Interface chemistry of a minibinder designed against a BrnA antitoxin family protein

The starting design is an 82-residue, three-helix minibinder modelled against a BrnA antitoxin family protein from the Telluria group. Every structure and outcome described here reflects a computational prediction of the interface rather than a laboratory measurement.

Target sequence: MPAEEEDAAITAAALADPDNPPLTGPQLARFKPARRGRGRPAQAITKVPVSLRLDFVLLESFKATGDGWQTRMNEVLREWAVKHKVMLRHYHATVQKTENEQLTVYECMVLAQDDGAAKEKVKRHLRAEGRDNDARGQVYTVDMGSGMVDGLPLVC

Starting design: SLSPEDKEEINEIIREVIRKYEEEIEEIKKLPIKEQNKKFEELLKRAVKELQEELEKEGFEPPETGYYKKRFIRKLQLLLRR

The predicted pose of the binder on its target:
Amino acid sequence: MPAEEEDAAITAAALADPDNPPLTGPQLARFKPARRGRGRPAQAITKVPVSLRLDFVLLESFKATGDGWQTRMNEVLREWAVKHKVMLRHYHATVQKTENEQLTVYECMVLAQDDGAAKEKVKRHLRAEGRDNDARGQVYTVDMGSGMVDGLPLVC
Amino acid sequence: SLSPEDKEEINEIIREVIRKYEEEIEEIKKLPIKEQNKKFEELLKRAVKELQEELEKEGFEPPETGYYKKRFIRKLQLLLRR
């Protein structure tokens, strides 16, 4: 589907009829039925190739655990990152000016550790682009979990 | 692939969560603008969490992408501005 033009039309229709804007078929296609007692399918997580220098014995020790050893490494790193609170999350952020009737001046996704960091990153990003007036606006943030939203800028 | 009945149920769940917050949004509109901003942000966080919980309770697995949350947030923001 020509997503941009169709998405804009759907968004405009939703704004014009606040009663009952349904999600569209393409938006719904990403939902899955999950049933009680069934294992949840692993969602595809984007993995990026990296080069690491590891202790030889450490690497061989993981290899010796057999098939899936790379996945086990990834899991260990993820668990450590969560436990030590370094795991980033996606936040949805909007910036609004209060003196002009809550006018939205910026919208983005932010990778950040927490709500406060997300707000700081948005403000820093706007200042770096010379948008100091916008950076003084009210920032709303919502934790989106692991979900990225296509079509919005990503602030790291 | 979701059945037509499942798709309609998802949309109904979304509408029901929106309806729960409509009255609270109207009360927020009566506040001074600084209080509106704070109260609305708190509302957004609660509403997005509740939406995810209601979908999971009804047996749906929301996608990793946050598109459905973005649409929901935009709807609530529209209600505040109306």

The binder's first helix rests against target Leu23, Leu28 and Phe31. Its second lies along the target strand carrying Tyr140 and Val142 and forms salt bridges with target Asp115 and Lys119. Its third reaches target His92 and Glu107 in the strands, together with the loop around Met148. Each variant is compared with the template, the best design so far.

1. The edit p.Ile73Lys replaces a third-helix isoleucine that sits against target His92 and Val142. Predicted affinity decreases, and the template keeps Ile73. The variant cannot be placed reliably on the target, plausibly because a charged amine is costly to bury on this largely nonpolar patch.

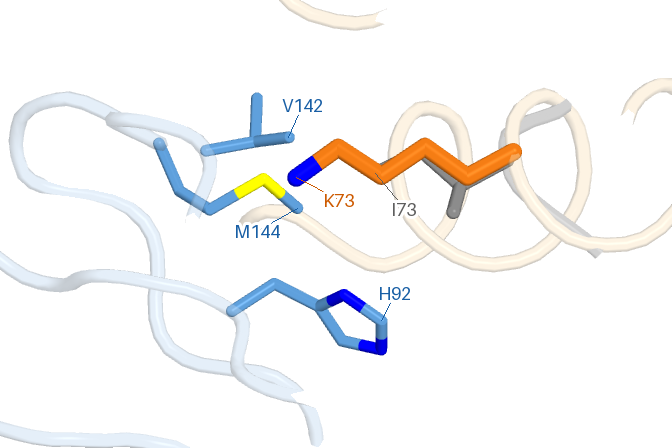
The p.Ile73Lys edit is overlaid on the template's pose, with the old side chain gray, the new one orange and target His92, Val142 and Met144 blue. Only one of the repeated predictions is pictured each time, with dashes for its possible hydrogen bonds; the discussion ignores those that don't recur across predictions.

2. In p.Ile10Glu/p.Glu56Arg, the first edit alters a first-helix residue touching target Leu28 and Phe31, and the second a second-helix residue with no steady partner. The variant is a poorer predicted binder and is dropped. No dependable pose emerges. A carboxylate would suit those hydrophobic neighbours badly, although the two edits' effects cannot be separated.

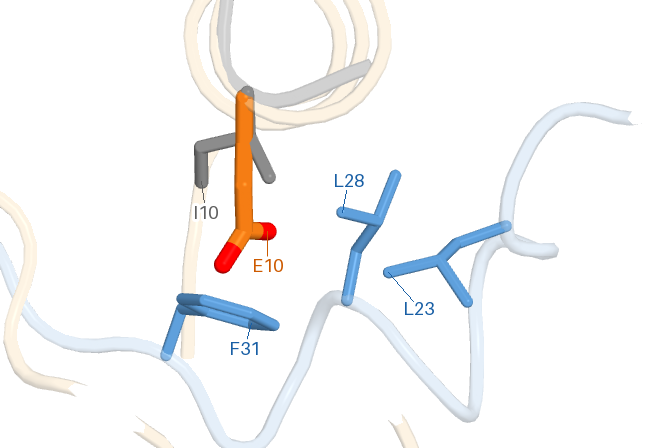
The p.Ile10Glu edit is overlaid on the template's pose beside target Leu23, Leu28 and Phe31.

3. The pair p.Glu64Asp/p.Arg74Lys conserves two charges in the third helix. Binder Glu64 contacts target Gln43 and hydrogen-bonds to Ser146 and the Gly147 backbone, while binder Arg74 pairs with target Glu107. Predicted binding is essentially unchanged, so the template stays. The shorter Asp64 only grazes the target loops, but Lys74 keeps the salt bridge, suggesting that either cation serves.

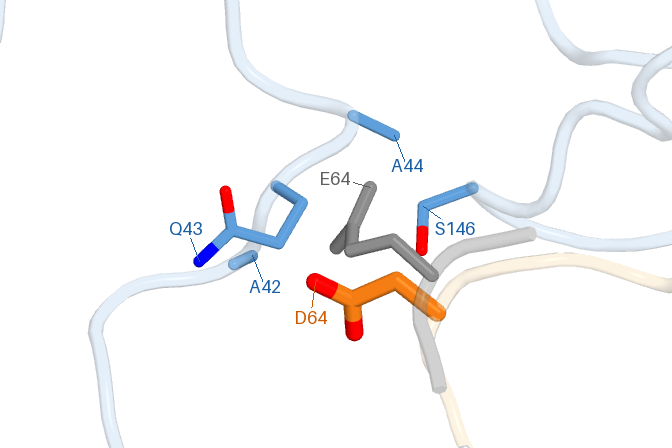
The p.Glu64Asp edit appears with target Ala42, Gln43, Ala44 and Ser146.

4. With p.Glu64Asp/p.Ile73Ala, the same loop-facing edit accompanies truncation of the side chain lying on target His92 and Val142. The calculation disfavors this variant, which is set aside. Its placement is uncertain. Since Asp64 is tolerated in variant 3, lost hydrophobic bulk at position 73 is the likelier cause.

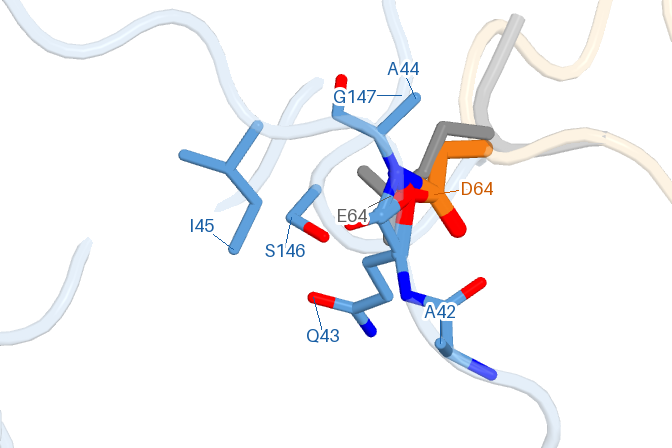
The p.Glu64Asp edit is shown near target Gln43, Ala44, Ser146 and Gly147.

5. The variant p.Glu64Pro/p.Ile73Leu again changes the residues facing target Ser146 and His92, respectively. Predicted affinity holds about level, and neither edit is kept. Pro64 brushes target Met148 and Leu73 still meets His92, while binder Tyr67 and Arg74 gain contacts near the target's N-terminus. Leucine probably preserves the nonpolar bulk that alanine lacks.

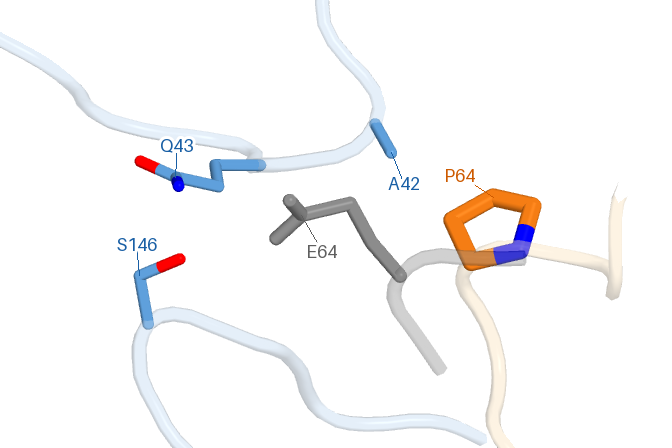
Target Ala42, Gln43 and Ser146 are drawn around p.Glu64Pro.

6. In p.Glu41Lys/p.Leu78Met, the charge is reversed on a second-helix glutamate that pairs with target Lys119, rests on Tyr140 and hydrogen-bonds to Thr141, close to Asp115. Binder Leu78 only skims target Leu15. Predicted binding is reduced, and both edits are discarded. The variant has no reliable pose. Losing the glutamate's polar network may outweigh any relief of repulsion from Asp115, though Met78 could contribute.

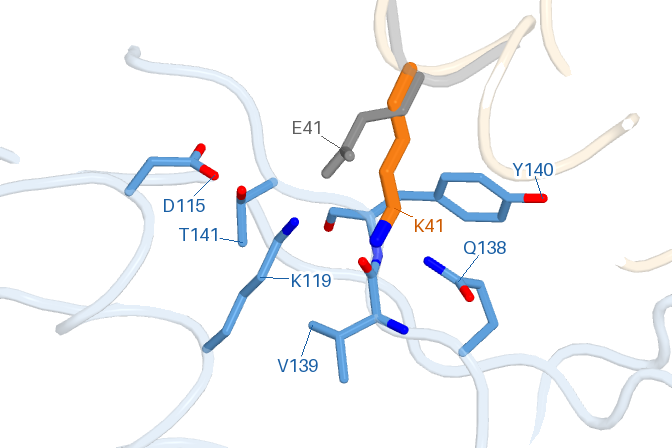
The p.Glu41Lys edit is overlaid on the template's pose near target Asp115, Lys119, Tyr140 and Thr141.

7. The single edit p.Glu23Gly removes a first-helix side chain with no steady target contact. Predicted affinity increases greatly, and this variant becomes the template. Gly23 has no steady contact either, but the pose shifts: binder Pro63 reaches target Gln43, while binder Leu2 leaves target Phe31 and Pro33, and binder Lys7 leaves target Leu28. Glycine may let the helix settle differently, but the contacts do not explain the gain.

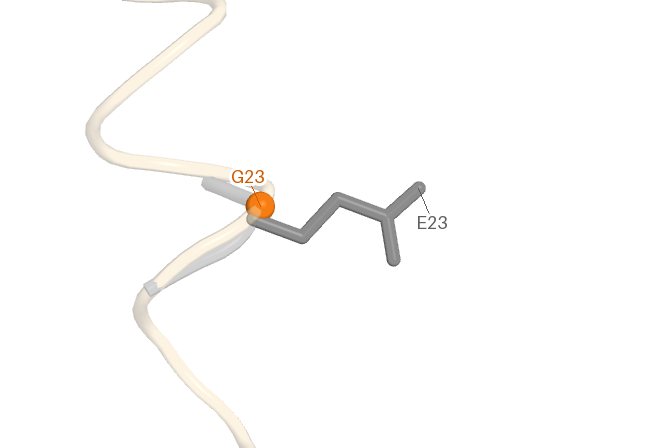
The p.Glu23Gly edit is shown with no target residue near enough to draw.

8. The edits p.Glu9Trp/p.Arg81Asp replace an unengaged first-helix glutamate and a third-helix arginine that lies against target Gln102 and hydrogen-bonds to its backbone. This variant is predicted to bind worse and is not retained. In a shifted pose, Trp9 meets target Lys32, Asp81 scarcely reaches target Leu103, and binder Glu41 loses a hydrogen bond to target Thr141. A short acid may fit position 81 poorly, but the tryptophan could also be responsible.

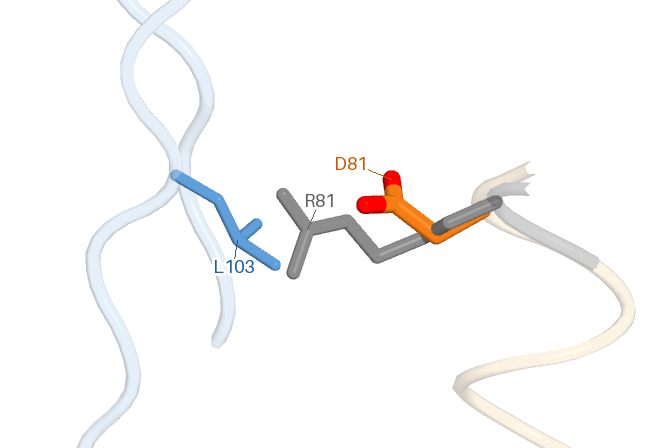
The p.Arg81Asp edit is drawn beside target Leu103.

9. In p.Pro63Asp/p.Lys70Arg, both edits fall in the third helix, where the proline touches target Gln43 and the lysine lies across target Val149 and Leu152. Predicted binding is improved, and both enter the template. The binder shifts, leaving Asp63 in light contact with the target loops. Arg70 keeps the lysine's nonpolar partners and adds a salt bridge to target Glu107. Arginine's longer reach is a plausible explanation, although neither edit is tested alone.

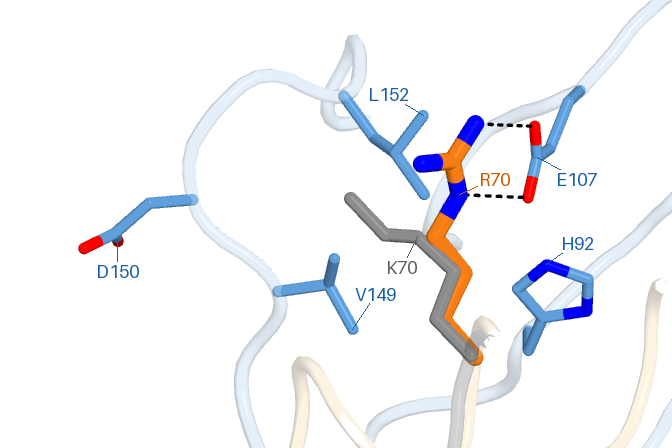
The p.Lys70Arg edit appears among target His92, Glu107, Val149 and Leu152.

10. The second-helix pair p.Asn37Thr/p.Lys45Asp replaces an asparagine hydrogen-bonded to target Gln138 and Tyr140, and a lysine paired with target Asp115 near Lys119. Predicted affinity decreases sharply, leaving the template as it is. In the altered pose, Thr37 touches the same partners without hydrogen bonds. Asp45 bonds to the backbone of target Asp143 but sits close to Asp115. Lost hydrogen bonds and repulsion between the acids may both contribute.

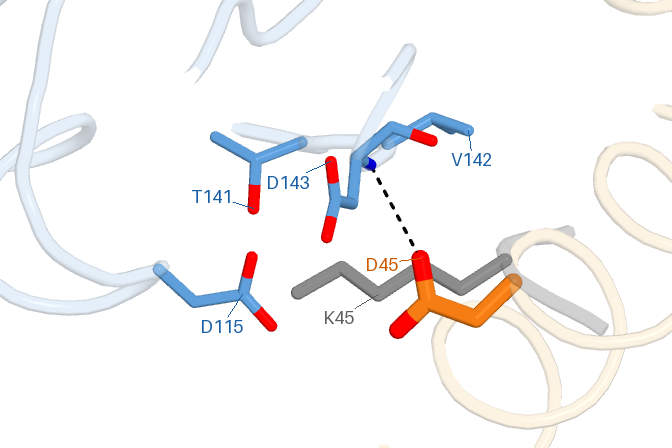
The p.Lys45Asp edit is shown with target Asp115, Thr141, Val142 and Asp143.

11. The edit p.Phe60Tyr adds a hydroxyl to a binder loop residue without a consistent partner. The calculation has no clear preference, and Phe60 remains. Although the pose moves, Tyr60 also finds no lasting contact, which may explain why the hydroxyl adds little.

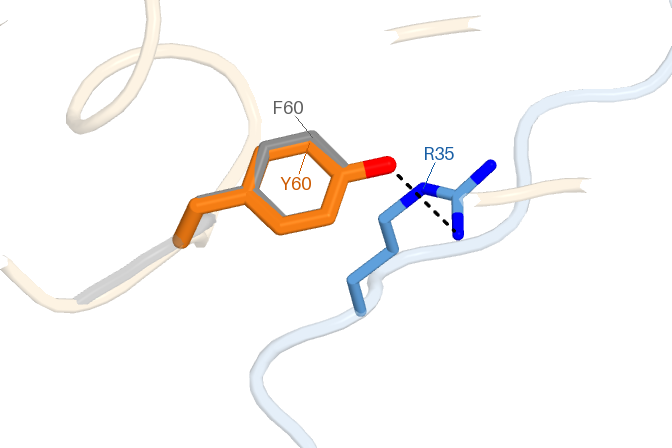
The p.Phe60Tyr edit is drawn near target Arg35.

12. The variant p.Glu61Lys/p.Arg81Tyr changes a loop glutamate that now has no steady contact and an arginine that now hydrogen-bonds to target Tyr140. Predicted binding is about the same, and neither edit is adopted. Lys61 stays free, whereas Tyr81 meets target Arg30, Phe31 and Leu103 and bonds to the Arg30 backbone. The repositioned binder gains first-helix contacts but loses a Glu41 hydrogen bond to target Thr141 and the Ile73 contact with target Val142, so gains and losses may cancel.

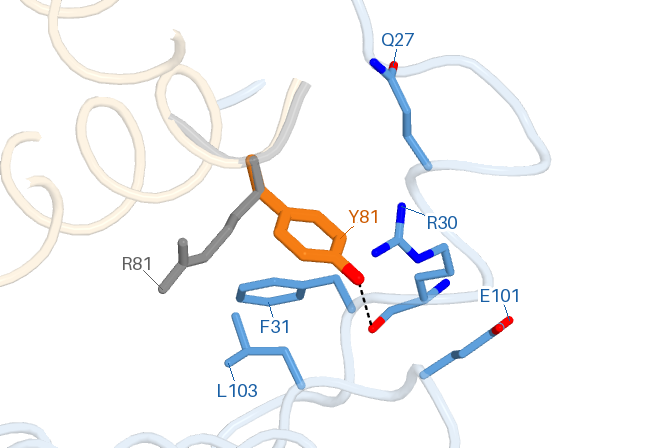
The p.Arg81Tyr edit appears with target Arg30, Phe31 and Leu103.

13. With p.Glu61Tyr, the same unengaged loop position receives an aromatic ring. The variant is a comparable predicted binder, so the template keeps Glu61. Tyr61 leans on target Arg40, but as the pose adjusts, binder Ile73 leaves target Val142. One contact seems to be traded for another.

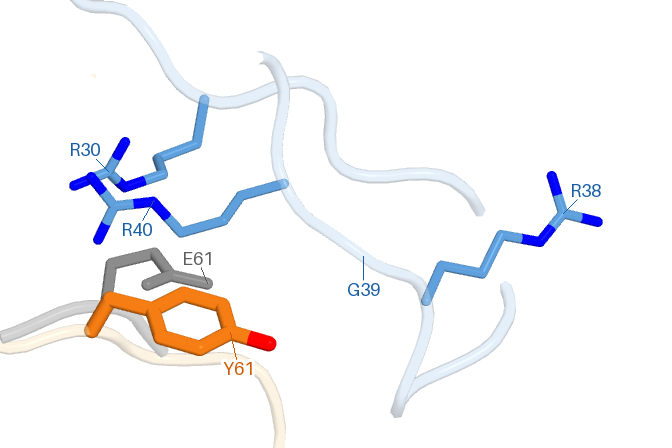
Target Arg30, Arg38, Gly39 and Arg40 are drawn around p.Glu61Tyr.

14. The third-helix edits p.Gly66Ala/p.Gln77Phe replace a glycine that only skirts the target's Met148 loop and a glutamine hydrogen-bonded to target Thr94 and Gln96. The variant is favored by the calculation and becomes the template. Ala66 nestles against target Gly147, Met148 and Val149, and Phe77 lies on target Gln96 and Tyr140. With the accompanying shift, binder Lys45 gains hydrogen bonds to target Thr141, while binder Phe40 leaves Tyr140. Closer nonpolar packing and alanine's preference for helices may both help, though the credit cannot be divided.

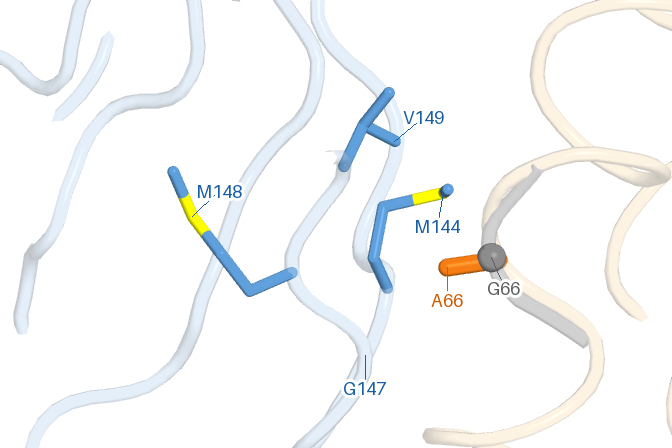
The p.Gly66Ala edit is shown against target Met144, Gly147, Met148 and Val149.

15. The edit p.Glu5Arg reverses a charge early in the first helix, at a residue with no stable target contact. Predicted affinity hardly moves, and the edit is left out. Arg5 is likewise unpaired despite a change of pose, suggesting that charge matters little here.

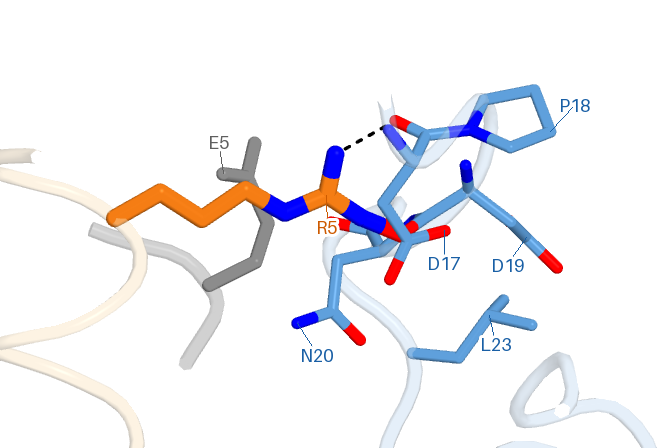
The p.Glu5Arg edit appears with target Asp17, Pro18, Asp19 and Asn20.

16. In p.Pro4Glu/p.Arg81Asn, the first-helix proline has no regular partner, while the arginine now hydrogen-bonds to target Gln96 and touches Leu103. Predicted binding is effectively unchanged, and the template stands. Glu4 remains free, and Asn81 reproduces both arginine contacts, so a positive charge appears dispensable there. The shifted pose restores binder Phe40 to target Tyr140 but removes the bonds from binder Lys45 to target Thr141.

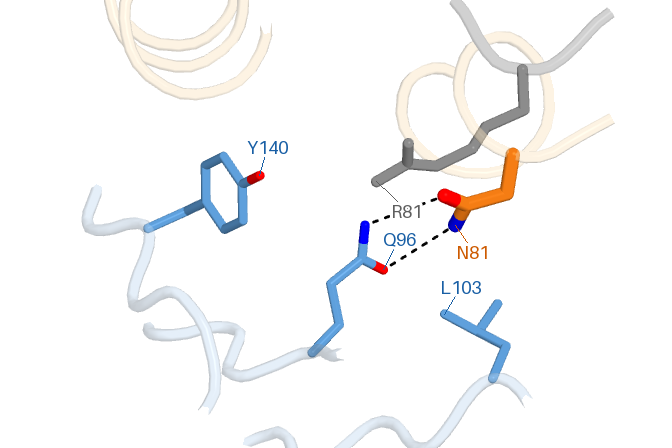
The p.Arg81Asn edit is drawn with target Gln96, Leu103 and Tyr140.

The best design overall is variant 14, which carries p.Glu23Gly/p.Pro63Asp/p.Gly66Ala/p.Lys70Arg/p.Gln77Phe. It is predicted to bind far better than the starting design, and its interface is modelled with confidence.

Final design: SLSPEDKEEINEIIREVIRKYEGEIEEIKKLPIKEQNKKFEELLKRAVKELQEELEKEGFEPDETAYYKRRFIRKLFLLLRR

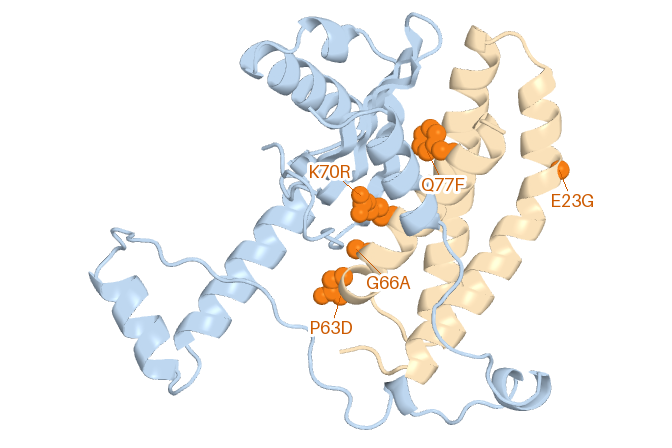
The final complex shows the target in pale blue and the binder in pale orange, with side chains that differ from the start as orange spheres.

The predictions favor a binder whose second and third helices cover the target's strands and adjoining loop. On the second helix, Asn37 hydrogen-bonds to target Tyr140, and nonpolar Leu44 and Val48 cover target Val142. An acid at binder position 41 and a base at 45 complement target Lys119 and Asp115, respectively.

On the third helix, the predictions favor a bulky aliphatic residue at 73 against target His92. They also favor alanine at 66 against the target's Met148 loop together with phenylalanine at 77 on target Tyr140, and aspartate at 63 together with arginine at 70. That arginine joins a cation at 74 in pairing with target Glu107. Glycine at binder position 23 is strongly favored for reasons that remain unclear, while positions 4, 5, 60, 61 and 64 appear tolerant, and 81 accepts tyrosine or asparagine.

The calculations argue against lysine at binder position 73. Less certainly, because the evidence comes from paired edits, they also disfavor alanine there, acids at 10 or 81, charge reversal at 41 or 45, and loss of the hydrogen-bonding amide at 37.